The binder covered a largely helical surface of the bacterial large ribosomal subunit protein uL29, where exposed hydrophobic side chains lay among arginines and lysines. All structures and binding effects described here were inferred by computation, not observed experimentally.

Target sequence: MKAAELKELSLDELTRKAGELRENLFNLKIRRRAGTLESVSDVTKNKRDLARILTLLTQKTGSSKAQRKAAQRQQPSAAAEKKDQP

Starting binder sequence: MSRRERRRRRAERELKRMMLILFEKIIRSGDISRRSRRRARRLKRGLRRGALSAEYFAYELMDIMIDIPDSVLSDRSLLRFMRYFRRFLRASQ

In the starting 93-residue minibinder, M65 and I66 of helix 3 and L78, F81 and M82 of helix 4 gathered around target F26. Binder D63, D70 and D75 formed salt bridges with the basic residues nearby. Each trial mutated the best design so far, called the reference.

## Trial 1

L52W enlarged a loop residue resting on target Q72, and F85N replaced a helix 4 ring that grazed target E23. The variant was predicted to bind far less tightly than the reference. It had no reliable placement on the target, and neither mutation could be blamed alone.

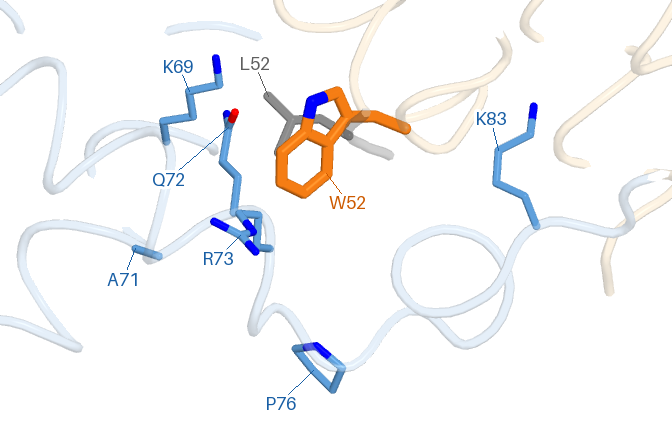
L52W near target Q72, with the old side chain gray, the new one orange and target residues blue. Throughout, dashed lines are the polar contacts of just the one model drawn; a bond that most other predictions lack is treated as absent in the text.

## Trial 2

F81I and M82L changed two helix 4 contacts with target F26, while R4K and E60D changed residues without steady contacts. The computed verdict was strongly destabilizing for binding. No dependable complex emerged; branched side chains may have fitted poorly around F26 in this combination.

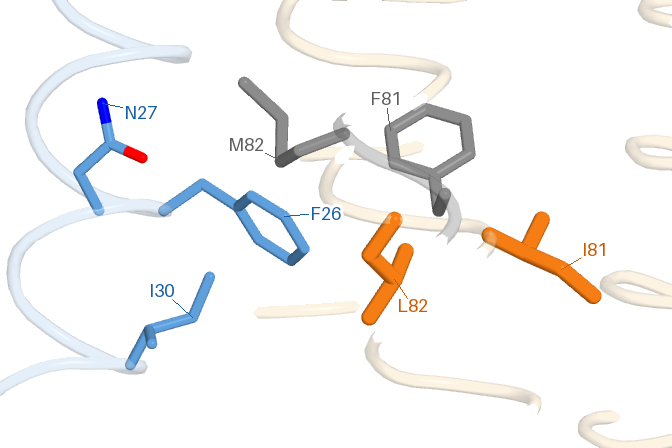
M82L and F81I near target F26 and I30, overlaid on the reference pose.

## Trial 3

L52V shortened the loop residue on target Q72, I68E altered one whose backbone hydrogen-bonded to target K29, and Q93M changed the free terminus. With these introduced, binding was expected to weaken. The binding geometry was uncertain, though losing hydrophobic bulk might have unsettled the loops.

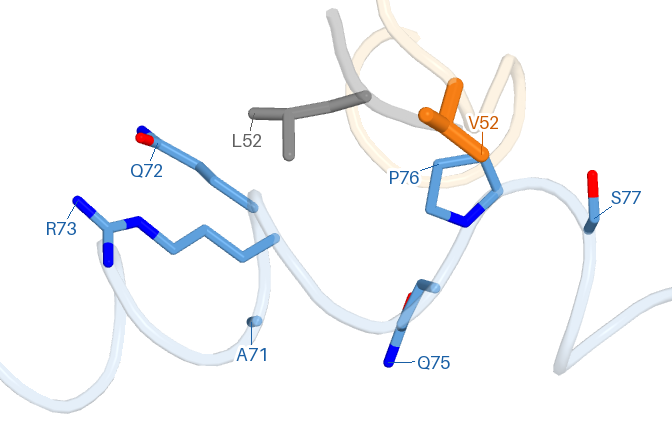
L52V near target Q72 and Q75, overlaid on the reference pose.

## Trial 4

D63E lengthened the helix 3 acid paired with target R22. In the loops, L52R changed the contact with target Q72, and L73Y and S74T changed neighbors of target R33. This binder ranked as a much weaker predicted hit. Its contacts were unresolved, but keeping the charge at position 63 did not suffice to protect it.

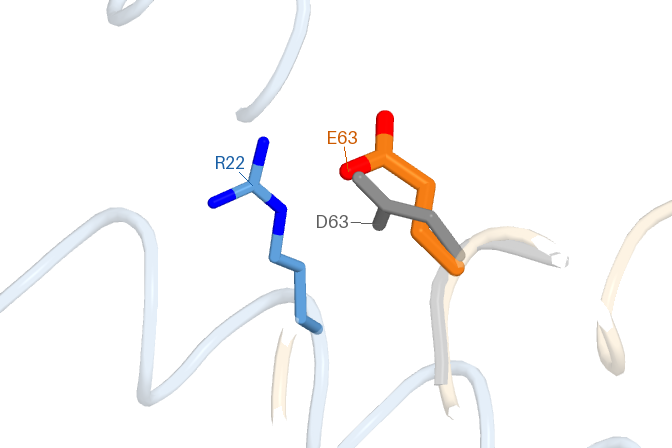
D63E beside target R22, overlaid on the reference pose.

## Trial 5

D63L removed the acid facing target R22, L79Y enlarged a helix 4 contact with target I30, and R4Y lay outside the interface. For predicted binding, the set was very harmful. The binder found no convincing position, plausibly in part because leucine cannot form a salt bridge.

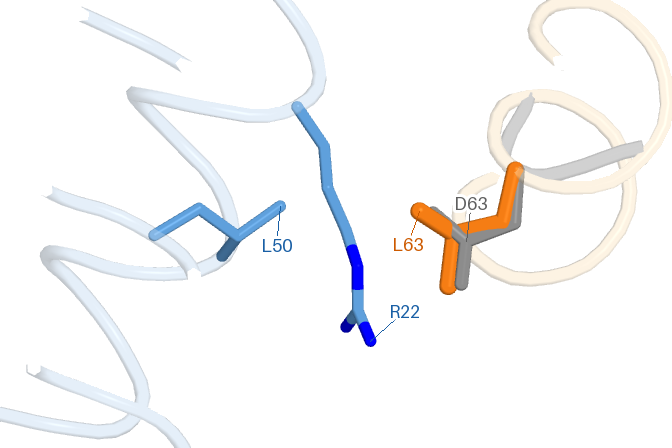
D63L near target R22 and L50, overlaid on the reference pose.

## Trial 6

D70P replaced the loop acid bridging target K29, R32 and R33, and L78Y a leucine against target F26, I30 and R33. S53D and S74D altered loop serines beside target Q75 and R33, respectively. The variant was modelled as a severely compromised binder. Its arrangement was unclear; the added acids apparently could not offset lost salt bridges or disturbed packing.

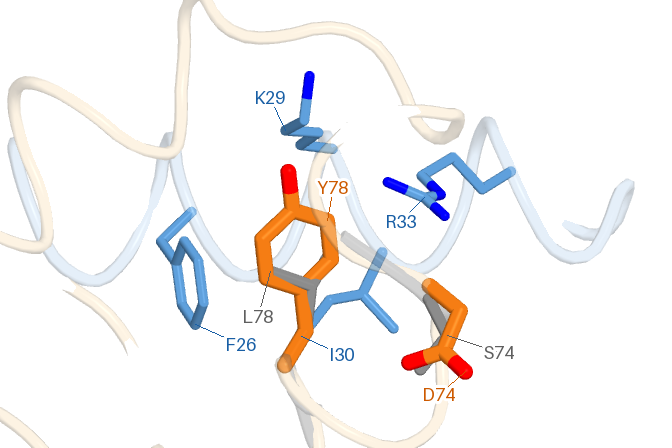
L78Y and S74D near target F26, I30 and R33, overlaid on the reference pose.

## Trial 7

R8F replaced a helix 1 residue that brushed target A80, and D67R reversed a helix 3 charge with no steady partner. The variant was predicted to bind more tightly and became the reference. Binder F8 made no lasting contact and R67 only skimmed target K29, so the contacts did not explain the gain.

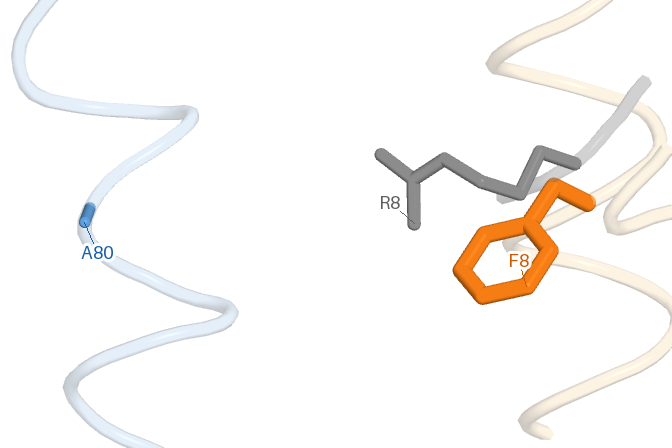
R8F near target A80.

## Trial 8

Y56F removed a hydroxyl from a helix 3 residue lightly touching target R68 and A71, and F85Q replaced the ring near target E23. The pair was judged strongly destabilizing for predicted binding. No trustworthy pose resulted. As in trial 1, a polar residue at position 85 may have weakened hydrophobic support for helix 4.

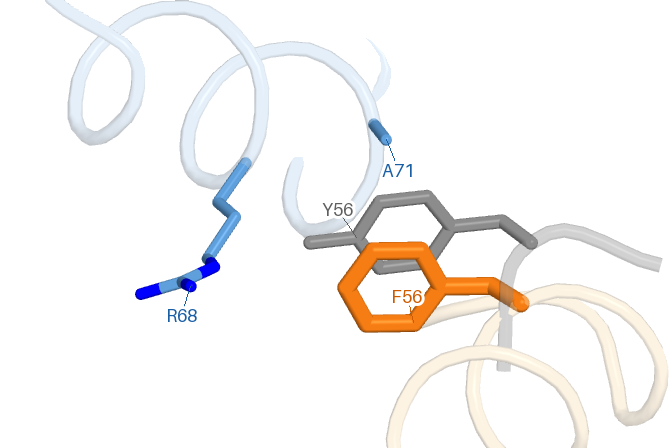
Y56F near target R68 and A71.

## Trial 9

A51E changed a loop residue that grazed target Q72; S36T in helix 2 and L89K in helix 4 changed residues without steady contacts. With these introduced, binding was expected to improve, and all were carried forward. None of the new side chains engaged the target steadily, but the binder shifted and its F85 settled against target E23, suggesting an indirect benefit.

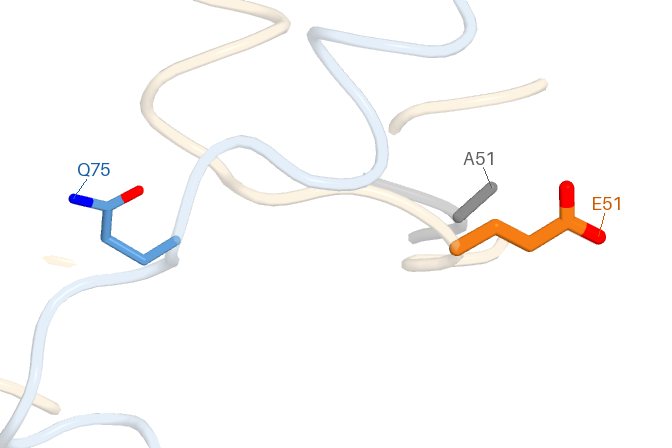
A51E near target Q75.

## Trial 10

D63A and D70N neutralized the acids paired with target R22 and with target K29, R32 and R33. Y59R replaced a helix 3 ring on target G19, and R86K a helix 4 residue hydrogen-bonded to target N27. The result was a far weaker predicted hit. No clear interface remained, and lost charge complementarity was a likely contributor.

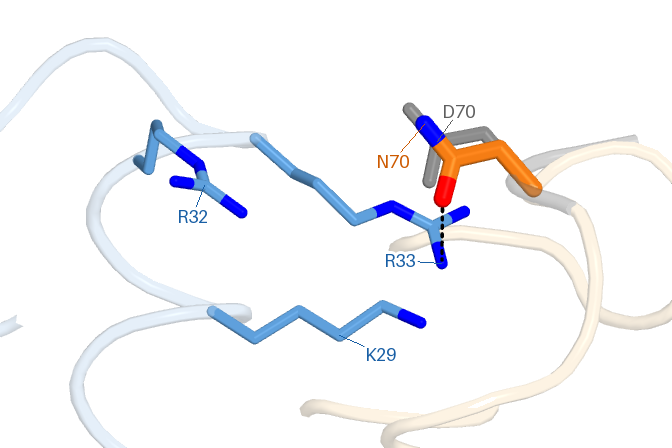
D70N beside target K29, R32 and R33.

## Trial 11

L73W and S74W enlarged the loop beside target R33, D75V removed the helix 4 acid paired with that arginine, and F85N replaced the ring on target E23. Together they were very harmful to modelled binding. The complex was poorly defined; crowding, the missing salt bridge or the lost ring could each have contributed.

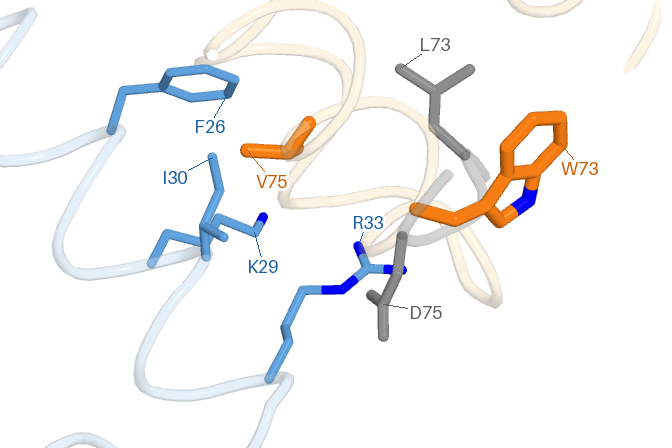
D75V and L73W near target I30 and R33, overlaid on the reference pose.

## Trial 12

I66Y replaced a residue against target R22, L25 and F26, and M82Q one against target E23, F26 and I30. R42Q and S92H lay outside the interface. The variant behaved computationally as an improved binder and became the reference.

In a shifted pose, binder Y66 lay against target L25, K29 and K47, keeping the backbone hydrogen bond to K29. Binder Q82 still met target F26 and I30 and hydrogen-bonded to target N27, which binder R86 released. The broad ring and the amide probably suited this partly polar surface, although binder R39 now approached the like charge of target R22.

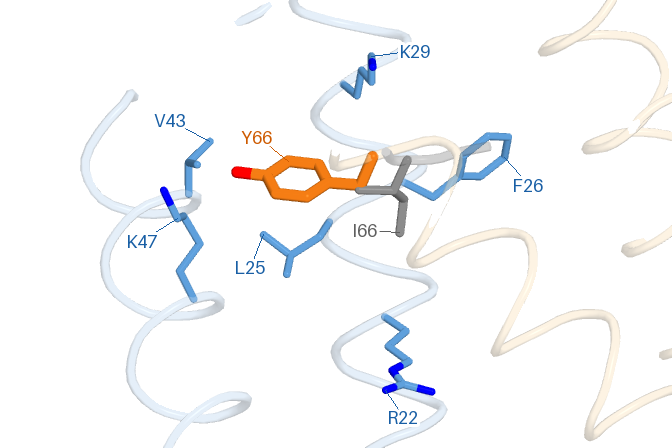
I66Y among target L25, F26, K29 and K47.

## Trial 13

R9E reversed a helix 1 charge resting on target D84, G50I changed a loop residue without steady contacts, and F81I replaced a ring on target F26. The variant was predicted to bind about as well as the reference, which was retained.

Binder I81 still met F26, E9 and I50 only brushed the target, and a shift brought binder Y59 against target E23. The tolerance of F81I here cast suspicion on M82L in trial 2, though the backgrounds differed.

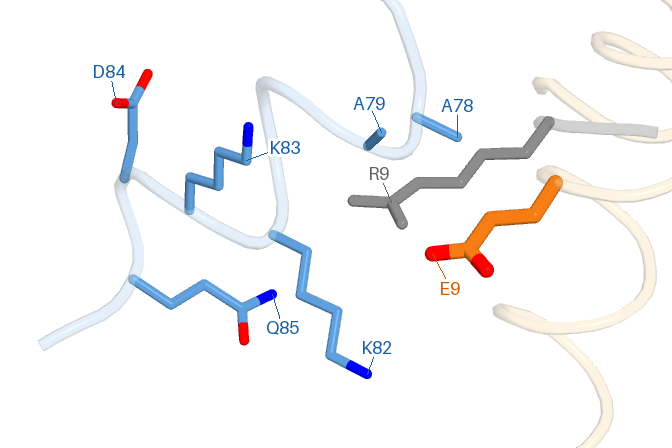
R9E near target A78, A79 and D84.

## Trial 14

Y59W enlarged the ring on target G19, D63G removed an acid paired with target R22, L73R altered a backbone partner of target R33, and E55K changed a residue without steady contacts. The computed verdict was strongly destabilizing. The binder could not be placed reliably, perhaps because added positive charge opposed the basic surface or glycine loosened helix 3.

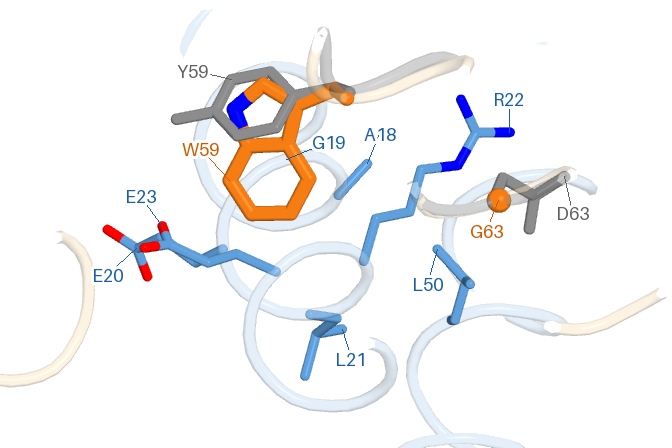
Y59W and D63G near target G19 and R22, overlaid on the reference pose.

## Trial 15

Y66L replaced the ring against target L25, K29 and K47, and F85D the ring on target E23. With both introduced, binding was expected to weaken greatly.

Binder L66 no longer reached K47, and D85 brought a negative charge close to E23. As the pose shifted, binder I68 lost its backbone hydrogen bond to K29 and D70 its salt bridge to target R32. Repulsion and lost contacts apparently outweighed a new bridge from binder K89 to E23.

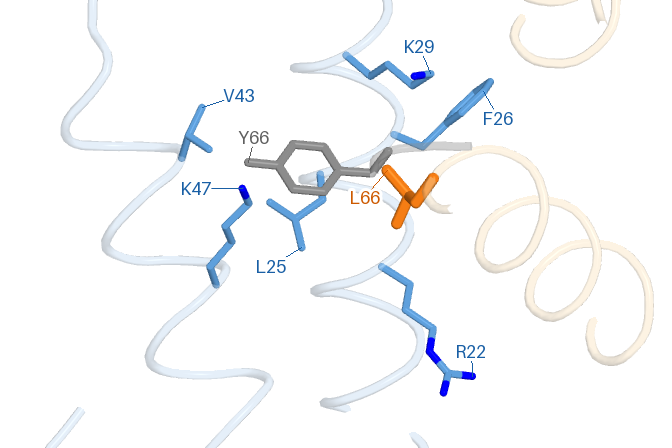
Y66L among target L25, K29 and K47.

## Trial 16

Y66E put an acid in place of the ring against target L25, K29 and K47, while D70Q neutralized the partner of target K29, R32 and R33. This binder was a much weaker predicted hit. No credible pose was found, suggesting that an acid at position 66 could not make up for both the ring and the loop charge.

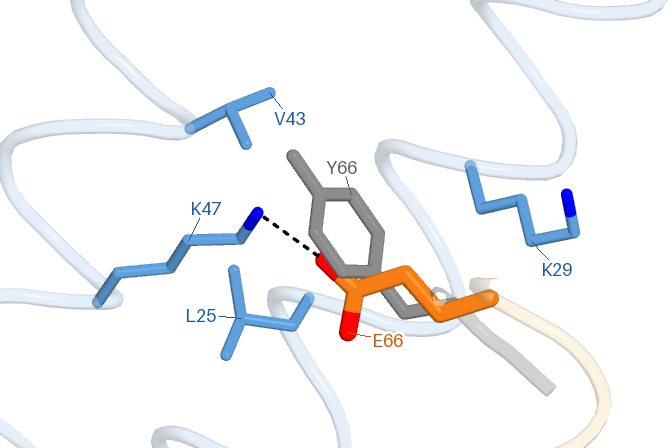
Y66E near target L25, K29 and K47.

## Trial 17

L52D replaced the leucine on target Q72, and Q82F the glutamine that touched target F26 and I30 and hydrogen-bonded to target N27. For predicted binding, the pair was very harmful.

Binder F82 touched the same residues but could not form the hydrogen bond. Binder D52 paired with target K69, and in the shifted pose Y59 gained contacts with target R22 and E23, while binder E60 lost its salt bridge to R22 and D63 its packing there. The losses at N27 and R22 may have outweighed the gains.

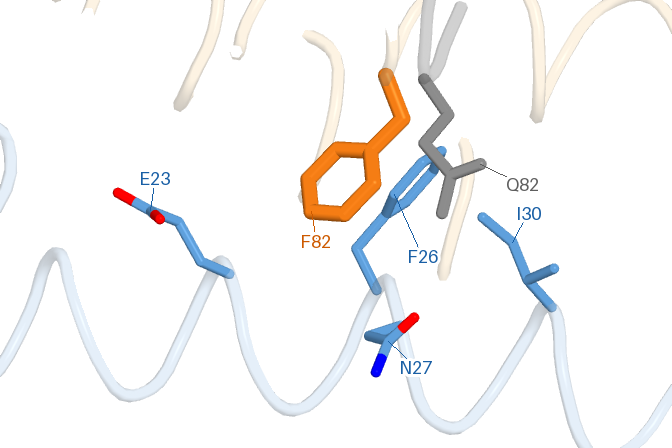
Q82F among target F26, N27 and I30.

## Trial 18

D63H replaced an acid bridging target R22, and Q82M restored methionine at the position bonded to target N27. The variant was modelled as a badly compromised binder. The pose shifted, binder H63 touched R22 without a salt bridge, and M82 met only target F26. Either missing polar interaction could have accounted for the decline.

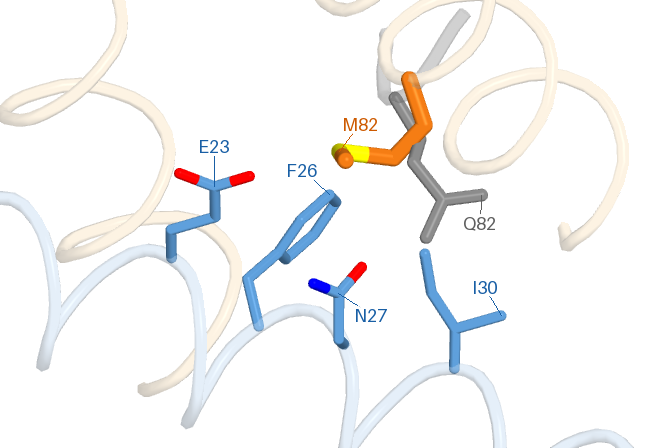
Q82M near target F26, N27 and I30.

## The resulting design

The best design came from trial 12 and was predicted to bind far better than the start. It carried R8F, S36T, R42Q, A51E, I66Y, D67R, M82Q, L89K and S92H.

Final binder sequence: MSRRERRFRRAERELKRMMLILFEKIIRSGDISRRTRRRARQLKRGLRRGELSAEYFAYELMDIMYRIPDSVLSDRSLLRFQRYFRRFKRAHQ

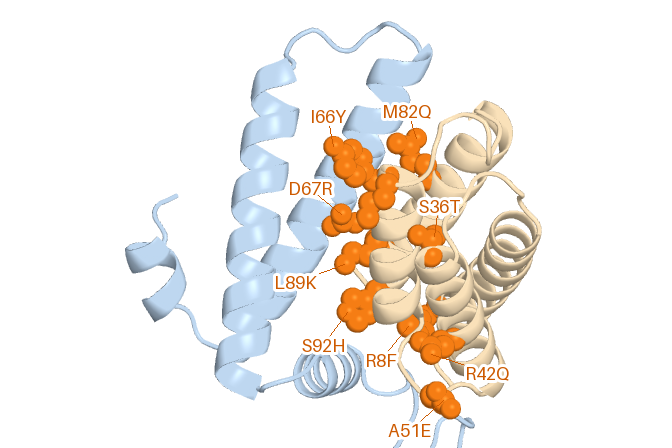
The final complex, with the target pale blue, the binder pale orange and side chains differing from the start as orange spheres.

Because mutations always came in groups, preferences at single positions remained inferences. The predictions favored a hydrophobic center around target F26 and I30, supplied by binder M62, M65, L78 and F81, with isoleucine tolerated at 81 in one setting. Beside it they favored side chains combining packing with polarity: tyrosine at 66, reaching target K29 and K47, and glutamine at 82, hydrogen-bonding to target N27.

The predictions also favored aspartates facing the target's basic residues, with binder D63 at R22, D70 at K29, R32 and R33, and D75 at R33. They disfavored every combination that replaced one of these acids, exchanged binder L52 or Y59, enlarged binder L73, or put a polar or acidic side chain in place of binder F85 beside target E23.